Mutating a minibinder against ribosomal RNA small subunit methyltransferase A

The surface covered by the binder was a patch of helices and loops on ribosomal RNA small subunit methyltransferase A from unclassified Elusimicrobiota. Leucine and alanine side chains on the helices offered nonpolar packing, while nearby arginines and lysines supplied positive charge. All structures and binding effects described here were computed rather than measured.

Target sequence: MPKYSQVFLADKGICARIAAGLEGAAFDTLVEIGPGGGALTEHLFPVYGKRMKAVEIDPVLLPALRGRFPGLEIINADFLQADLSAAAGPGRAAFIGNLPYECSTAILDRTLFYDGLEIAVFMFQKEVARRITAAPGDSDYGALSLLTAARASAELLLDVGAGSFKPVPAVDSSVLVFRPRRFFAERASEDAFRALVKKAFSHRRKTLVNSLALCGVPKAAASAAVERLGLKQTARAQELPLQAYADLAVDLALR

Starting binder, 63 residues: NIDFFLLFLDKKEEKKFKKYYKENPKEFKKYIKDHEGDFDPDDPDFEFQIYYSVFLYFQKKKQ

The two are predicted to dock like this:
């Protein structure tokens, strides 16, 4: 198996539509994450030229990419470890990529925490995209939904059938457009929120109070906090919107 | 996927947990197999829940 999970997008029409997700946005630098064989790159580099860079973790792919796209700056690095300020430069940055499935959510999180972010256009497995865009009460609503909503709006650009890739993956994909929309003014508040969400979603089948209790929050404290927020003792984690989690994190921190 | 779960750990916790499962792959896989039945495979948070369960188990084993 390849060292990195890569599924290459083969449909040129689909690539053009993904690239078009950047249209109308004002940014100084475009960073493509994981260009792979360059299928998406061939629709980006002619348009953005010197304003474009790529980050590619697999050094085996670099000679072919450099041959196809002379003058494209390619940074051989793990995006999760790269210095994004150095890669994207000063000013506003756009990010685009057909993300590797094993680390797509980590790449998303890192991108959304980048202060220079103007827009991101990312392809995910369809189930991951549904979790990202899910609303409270949806079957797909969970920790990923909340982490994303705290940092960005997420909008479906298009669905992509498995047959558009080489090799053909087991599942369909979806392309989402992300724009910054920060909920928390302070990083410490967001950190407390994320710690709470981790505990809340530890046991989806249990009540929120019981899930928190299993993760080290005294049950009496969890129960009292839920009551102070006007929530039922039978409330489940997936029923609470972002604001409720923010309020709960504050309440639990005061005790 | 484990990378999503790791987002919720501080850097020290992440480093230690990564070392654990990389150095103990059979124990890691056995725990998951033994306990995956405690969680709903159709739950969008299924893998997150399993990894959090493994993490808590690892925390108890850590001296």

The binder's first helix laid Phe4, Leu7 and Phe8 on the nonpolar patch, and its fourth helix set Phe48 and Tyr52 against target Lys198. An acidic binder loop faced target Arg204 and Arg205. Each step mutated the template, meaning the best design so far, and was judged against it.

The first step made Phe4→Tyr, where the phenylalanine had rested against target Thr105, Ala143, Leu144 and Leu147. With this mutation applied, contact with the target was predicted to weaken. The variant could not be placed reliably, so its contacts were unknown. An added hydroxyl is costly to bury without a partner, and it may have been poorly accommodated in this template.

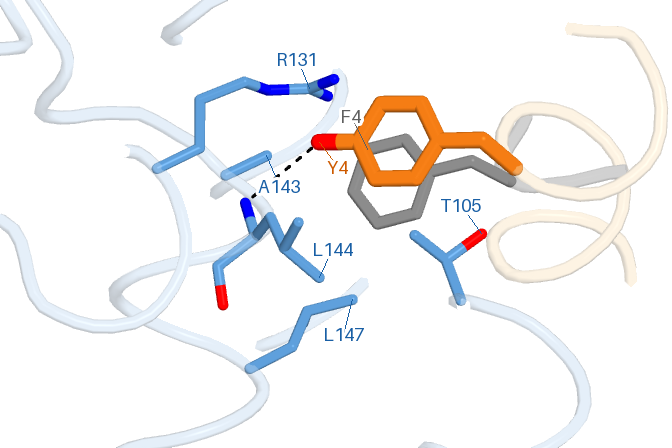
Phe4→Tyr, with the old side chain gray, the new one orange, and target residues including Thr105, Ala143, Leu144 and Leu147 blue. Dashes in these pictures mark polar contacts in a single prediction; the discussion ignores those that don't recur across predictions.

The second step paired Phe4→Tyr with Asp3→Tyr, at a first-helix neighbor that had only grazed target Cys103 and Ala106. The variant's predicted affinity stayed about level with that of the template, which was retained. Tyr3 lay against target Leu80 and Cys103. Tyr4 met target Thr105 and Leu144 and hydrogen-bonded to the latter's backbone, while binder Gln49 gained a hydrogen bond to the backbone of target Phe201. Comparison with the first step suggested that Tyr3 offset the cost of Tyr4, perhaps through its added packing.

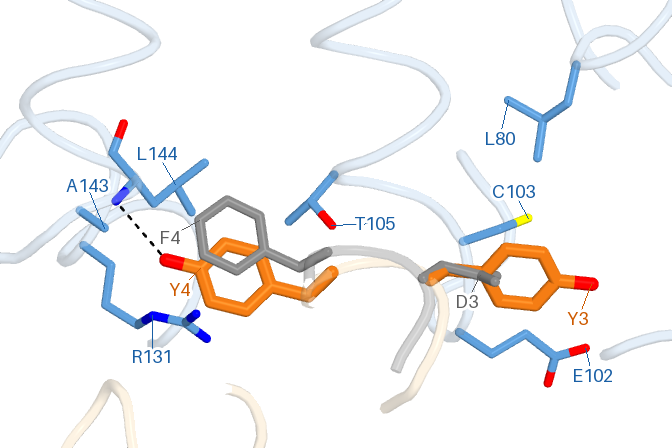
Asp3→Tyr and Phe4→Tyr near target Leu80, Cys103, Thr105 and Leu144.

The third step combined Leu7→Gln, Asp40→Tyr and Asp45→Gln. The leucine had touched target Ala106 and Asp109, and the loop aspartates had formed salt bridges with target Arg205 and Arg204, respectively. Set against the template, the variant was modelled as a weaker binder. No dependable arrangement emerged. Lost charge pairing and a more polar position 7 were both plausible causes.

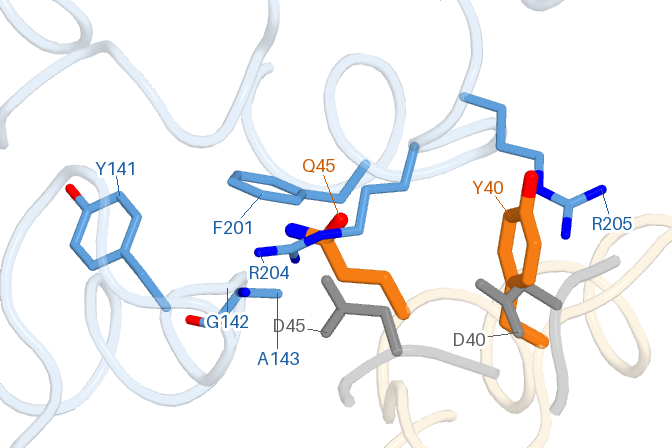
Asp40→Tyr and Asp45→Gln, overlaid on the template's pose, near target Gly142, Phe201, Arg204 and Arg205.

The fourth step joined Phe4→Tyr to two loop mutations, Leu9→Pro and Asp43→His. Leu9 had scarcely reached target Lys198, whereas Asp43 had formed a salt bridge with target Arg204. Of the two designs, the better predicted binder was the template. The variant's position was uncertain, and the harm could have come from the tyrosine, proline's restricted backbone or the missing negative charge.

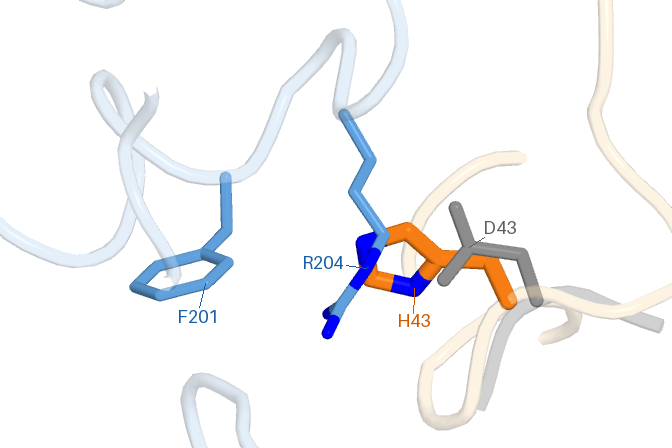
Asp43→His, overlaid on the template's pose, beside target Phe201 and Arg204.

The fifth step made Phe8→Tyr and Phe48→Tyr. Both rings had leaned on target Lys198, with Phe8 also meeting target Leu147 and Phe48 meeting target Phe201. The pair was expected to weaken the complex. No trustworthy contacts were obtained, but at least one site may have lacked the room or the polar partner for a hydroxyl.

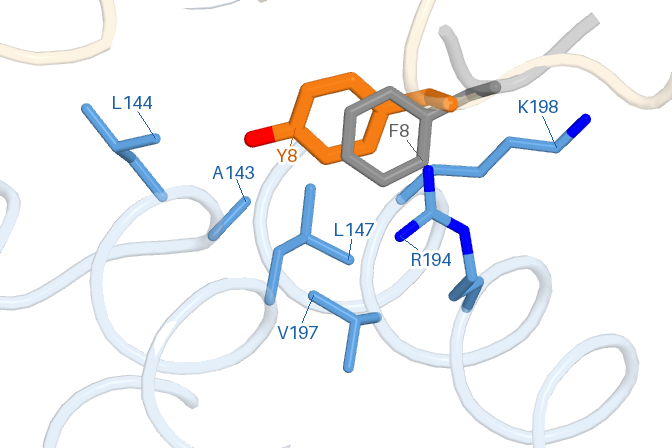
Phe8→Tyr among target Ala143, Leu147, Val197 and Lys198.

The sixth step, Tyr52→Leu, replaced a fourth-helix ring that had covered target Lys198, Ser202 and Cys215. For predicted binding, the mutation was roughly neutral, and it was not kept. Leucine preserved the contacts with Lys198 and Ser202, suggesting that neither the ring nor its reach to Cys215 was essential.

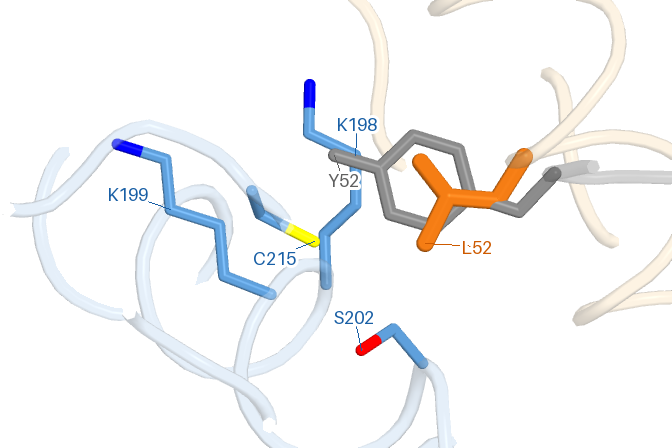
Tyr52→Leu beside target Lys198, Lys199, Ser202 and Cys215.

The seventh step brought together Phe4→Tyr and Leu7→Gln on the nonpolar patch and Phe39→Arg in the loop, where the ring had brushed target Ser202 and His203. With these applied, the association was predicted to weaken. No clear binding mode was found. Added polarity on the first helix, or a positive charge near the target's arginines, might have been responsible.

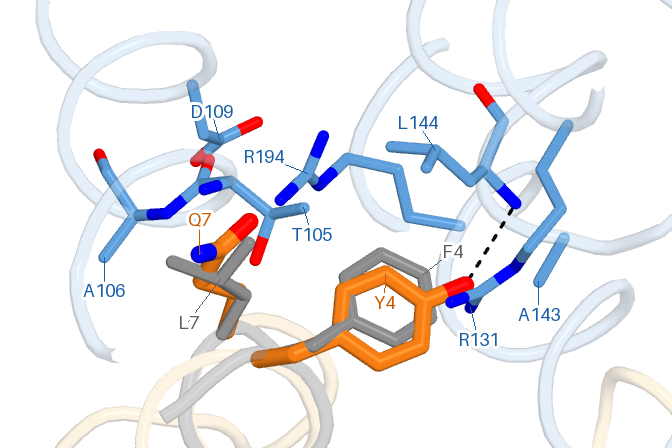
Phe4→Tyr and Leu7→Gln near target Thr105, Ala106, Asp109 and Leu144.

The eighth step made Gln49→Met in the fourth helix, where glutamine had lightly touched the target from Phe201 through Arg204. Computed affinity sank below the template's. The variant had no reliable placement, but methionine lacks the amide that can hydrogen-bond to exposed backbone, which offered a possible reason.

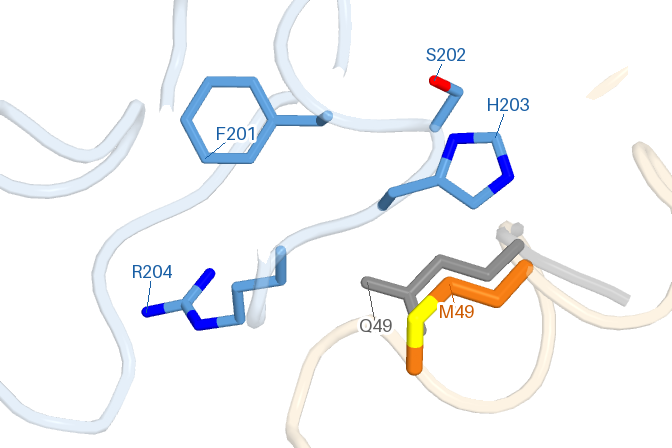
Gln49→Met beside target Phe201, Ser202, His203 and Arg204.

The ninth step, Leu7→Ala, shortened the side chain lying against target Ala106 and Asp109. Compared with the template, this variant was a weaker predicted binder. Its interface was unresolved, although a lone methyl group probably filled too little of the space that leucine had occupied.

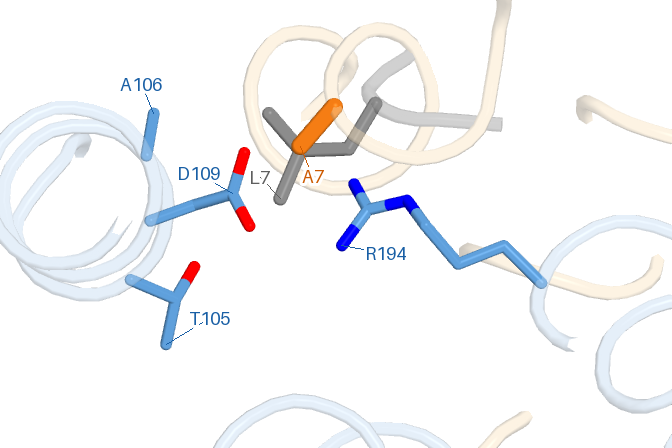
Leu7→Ala near target Thr105, Ala106, Asp109 and Arg194.

The tenth step made the loop mutations Asn1→Ser, Leu9→Ile and Asp40→Thr. Asn1 had skimmed target Tyr101 and Glu102, Leu9 had skimmed target Lys198, and Asp40 had paired with target Arg205. Between variant and template, the prediction favored the template. The new contacts could not be established. Removal of the salt bridge was a reasonable suspect, though it was not tested alone.

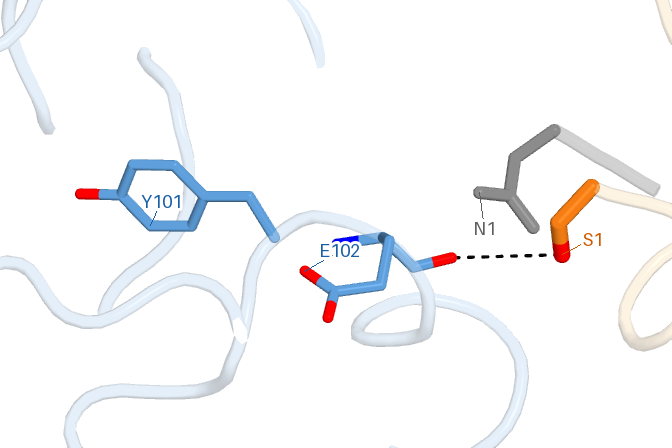
Asn1→Ser beside target Tyr101 and Glu102.

The eleventh step, Leu7→Ile, changed the branching of the side chain that met target Ala106 and Asp109. It was expected to strengthen the complex, and the variant became the template. Ile7 kept those contacts, reached target Leu147 and made a backbone hydrogen bond with target Arg194. Binder Gln49 gained a hydrogen bond to the backbone of target Phe201, while binder Phe8 lost its backbone bond to target Lys198. Taken with the alanine result, this suggested that the site rewarded nonpolar bulk of a particular shape.

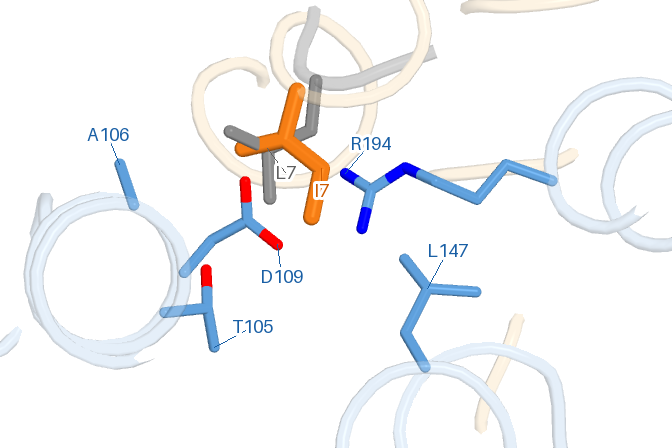
Leu7→Ile among target Ala106, Asp109, Leu147 and Arg194.

The twelfth step combined Phe39→Ser and Gln49→Ser. In the new template, Phe39 rested on target His203, and Gln49 touched target Ser202 while bonding to the Phe201 backbone. As far as predicted binding went, the pair was severely detrimental. No credible complex was obtained. Serine was probably too short to replace either residue, but their shares of the loss could not be separated.

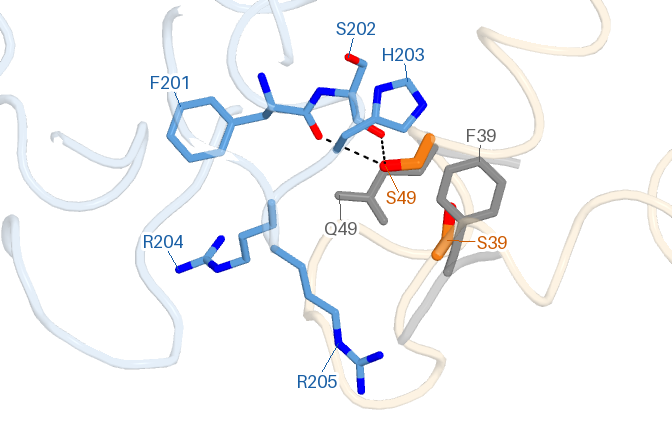
Phe39→Ser and Gln49→Ser near target Phe201, Ser202 and His203.

The thirteenth step made Asp3→Tyr and Phe48→Leu. Asp3 still made only glancing contact with target Cys103 and Ala106, and Phe48 lay against target Lys198 and Phe201. With both applied, binding was predicted to strengthen, and both were carried forward. Tyr3 spread over target Leu80, Glu102 and Cys103, Leu48 kept only the Lys198 contact, and binder Asp45 settled against target Gly142. The surface covered by Tyr3 was a likely contributor, as in the second step, although Leu48 may also have helped.

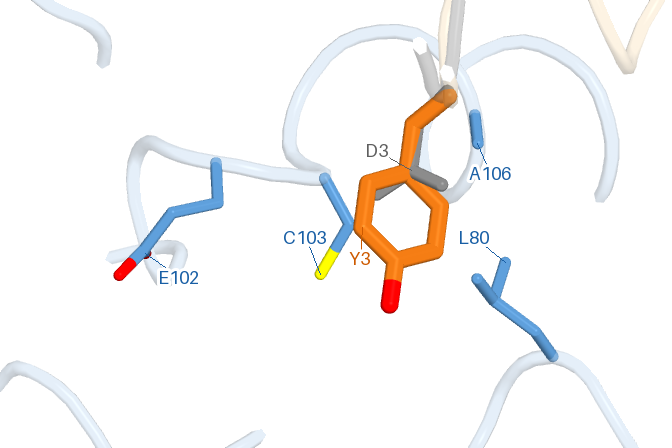
Asp3→Tyr beside target Leu80, Glu102, Cys103 and Ala106.

The fourteenth step combined Phe4→Tyr with Asn24→His and Asp42→Lys. Phe4 had contacted target Thr105, Ala143 and Leu144, while the two loop residues had no persistent partner on the target. Predicted affinity rose above the template's, and all three mutations were adopted. Tyr4 lay against Thr105 and Leu144 and again hydrogen-bonded to the Leu144 backbone. Binder Phe8 and Asp45 gained contact with target Ala143, and binder Glu13 formed a salt bridge with target Lys198.

His24 and Lys42 made no lasting target contacts, but indirect effects could not be excluded. Tyr4 had appeared without a net penalty only alongside Tyr3, so its value seemed to depend on its surroundings, perhaps because they positioned it for the hydrogen bond.

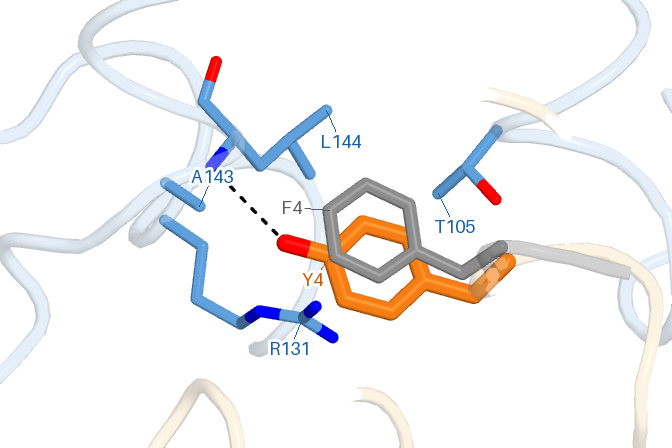
Phe4→Tyr among target Thr105, Arg131, Ala143 and Leu144.

The fifteenth step made Glu13→Asp, Pro44→Glu and Tyr52→Met. Glu13, in the second helix, had paired with target Lys198. The loop residue Pro44 had nestled against target Arg131, Asp140 and Arg204, with a backbone hydrogen bond to Arg131, and Tyr52 had covered target Lys198, Lys199, Ser202 and Cys215. Set against the template, the variant was modelled as a far weaker binder. Its placement was unreliable. Possible causes included aspartate's shorter reach, a loosened loop carrying negative charge toward target Asp140, and altered packing at position 52.

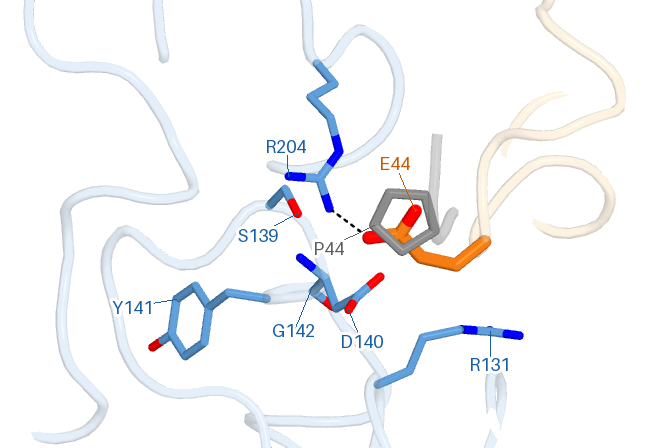
Pro44→Glu near target Arg131, Asp140 and Arg204.

The best design was therefore that of the fourteenth step, carrying Asp3→Tyr, Phe4→Tyr, Leu7→Ile, Asn24→His, Asp42→Lys and Phe48→Leu. It was predicted to bind far better than the starting design, and its interface was modelled with confidence.

Final binder: NIYYFLIFLDKKEEKKFKKYYKEHPKEFKKYIKDHEGDFDPKDPDFELQIYYSVFLYFQKKKQ

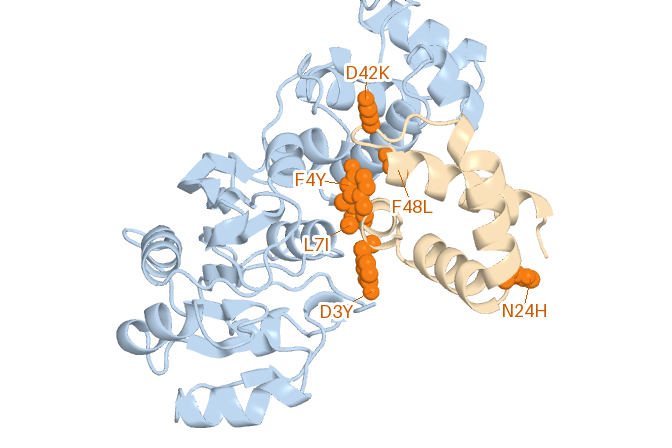
The whole final complex, with the target pale blue, the binder pale orange and the side chains that differ from the start as orange spheres.

On the binder's first helix, the predictions favored substantial side chains: tyrosine at position 3 over target Leu80 and Cys103, isoleucine at 7 and phenylalanine at 8 around target Leu147, and, with Tyr3 present, tyrosine at 4 bonding to the backbone of target Leu144. On the fourth helix they favored Gln49 against the backbone of target Phe201, while leucine was tolerated at 48 and 52. The target's basic residues were matched by binder Glu13 at Lys198, Asp43 at Arg204 and Pro44 at Arg131.

The predictions disfavored alanine at 7, methionine at 49 and tyrosine at 4 introduced alone. With less certainty, because the mutations came in groups, they also argued against a polar residue at 7, hydroxyls on the rings at 8 and 48, and replacement of binder Phe39, Pro44 or the aspartates at 40, 43 and 45.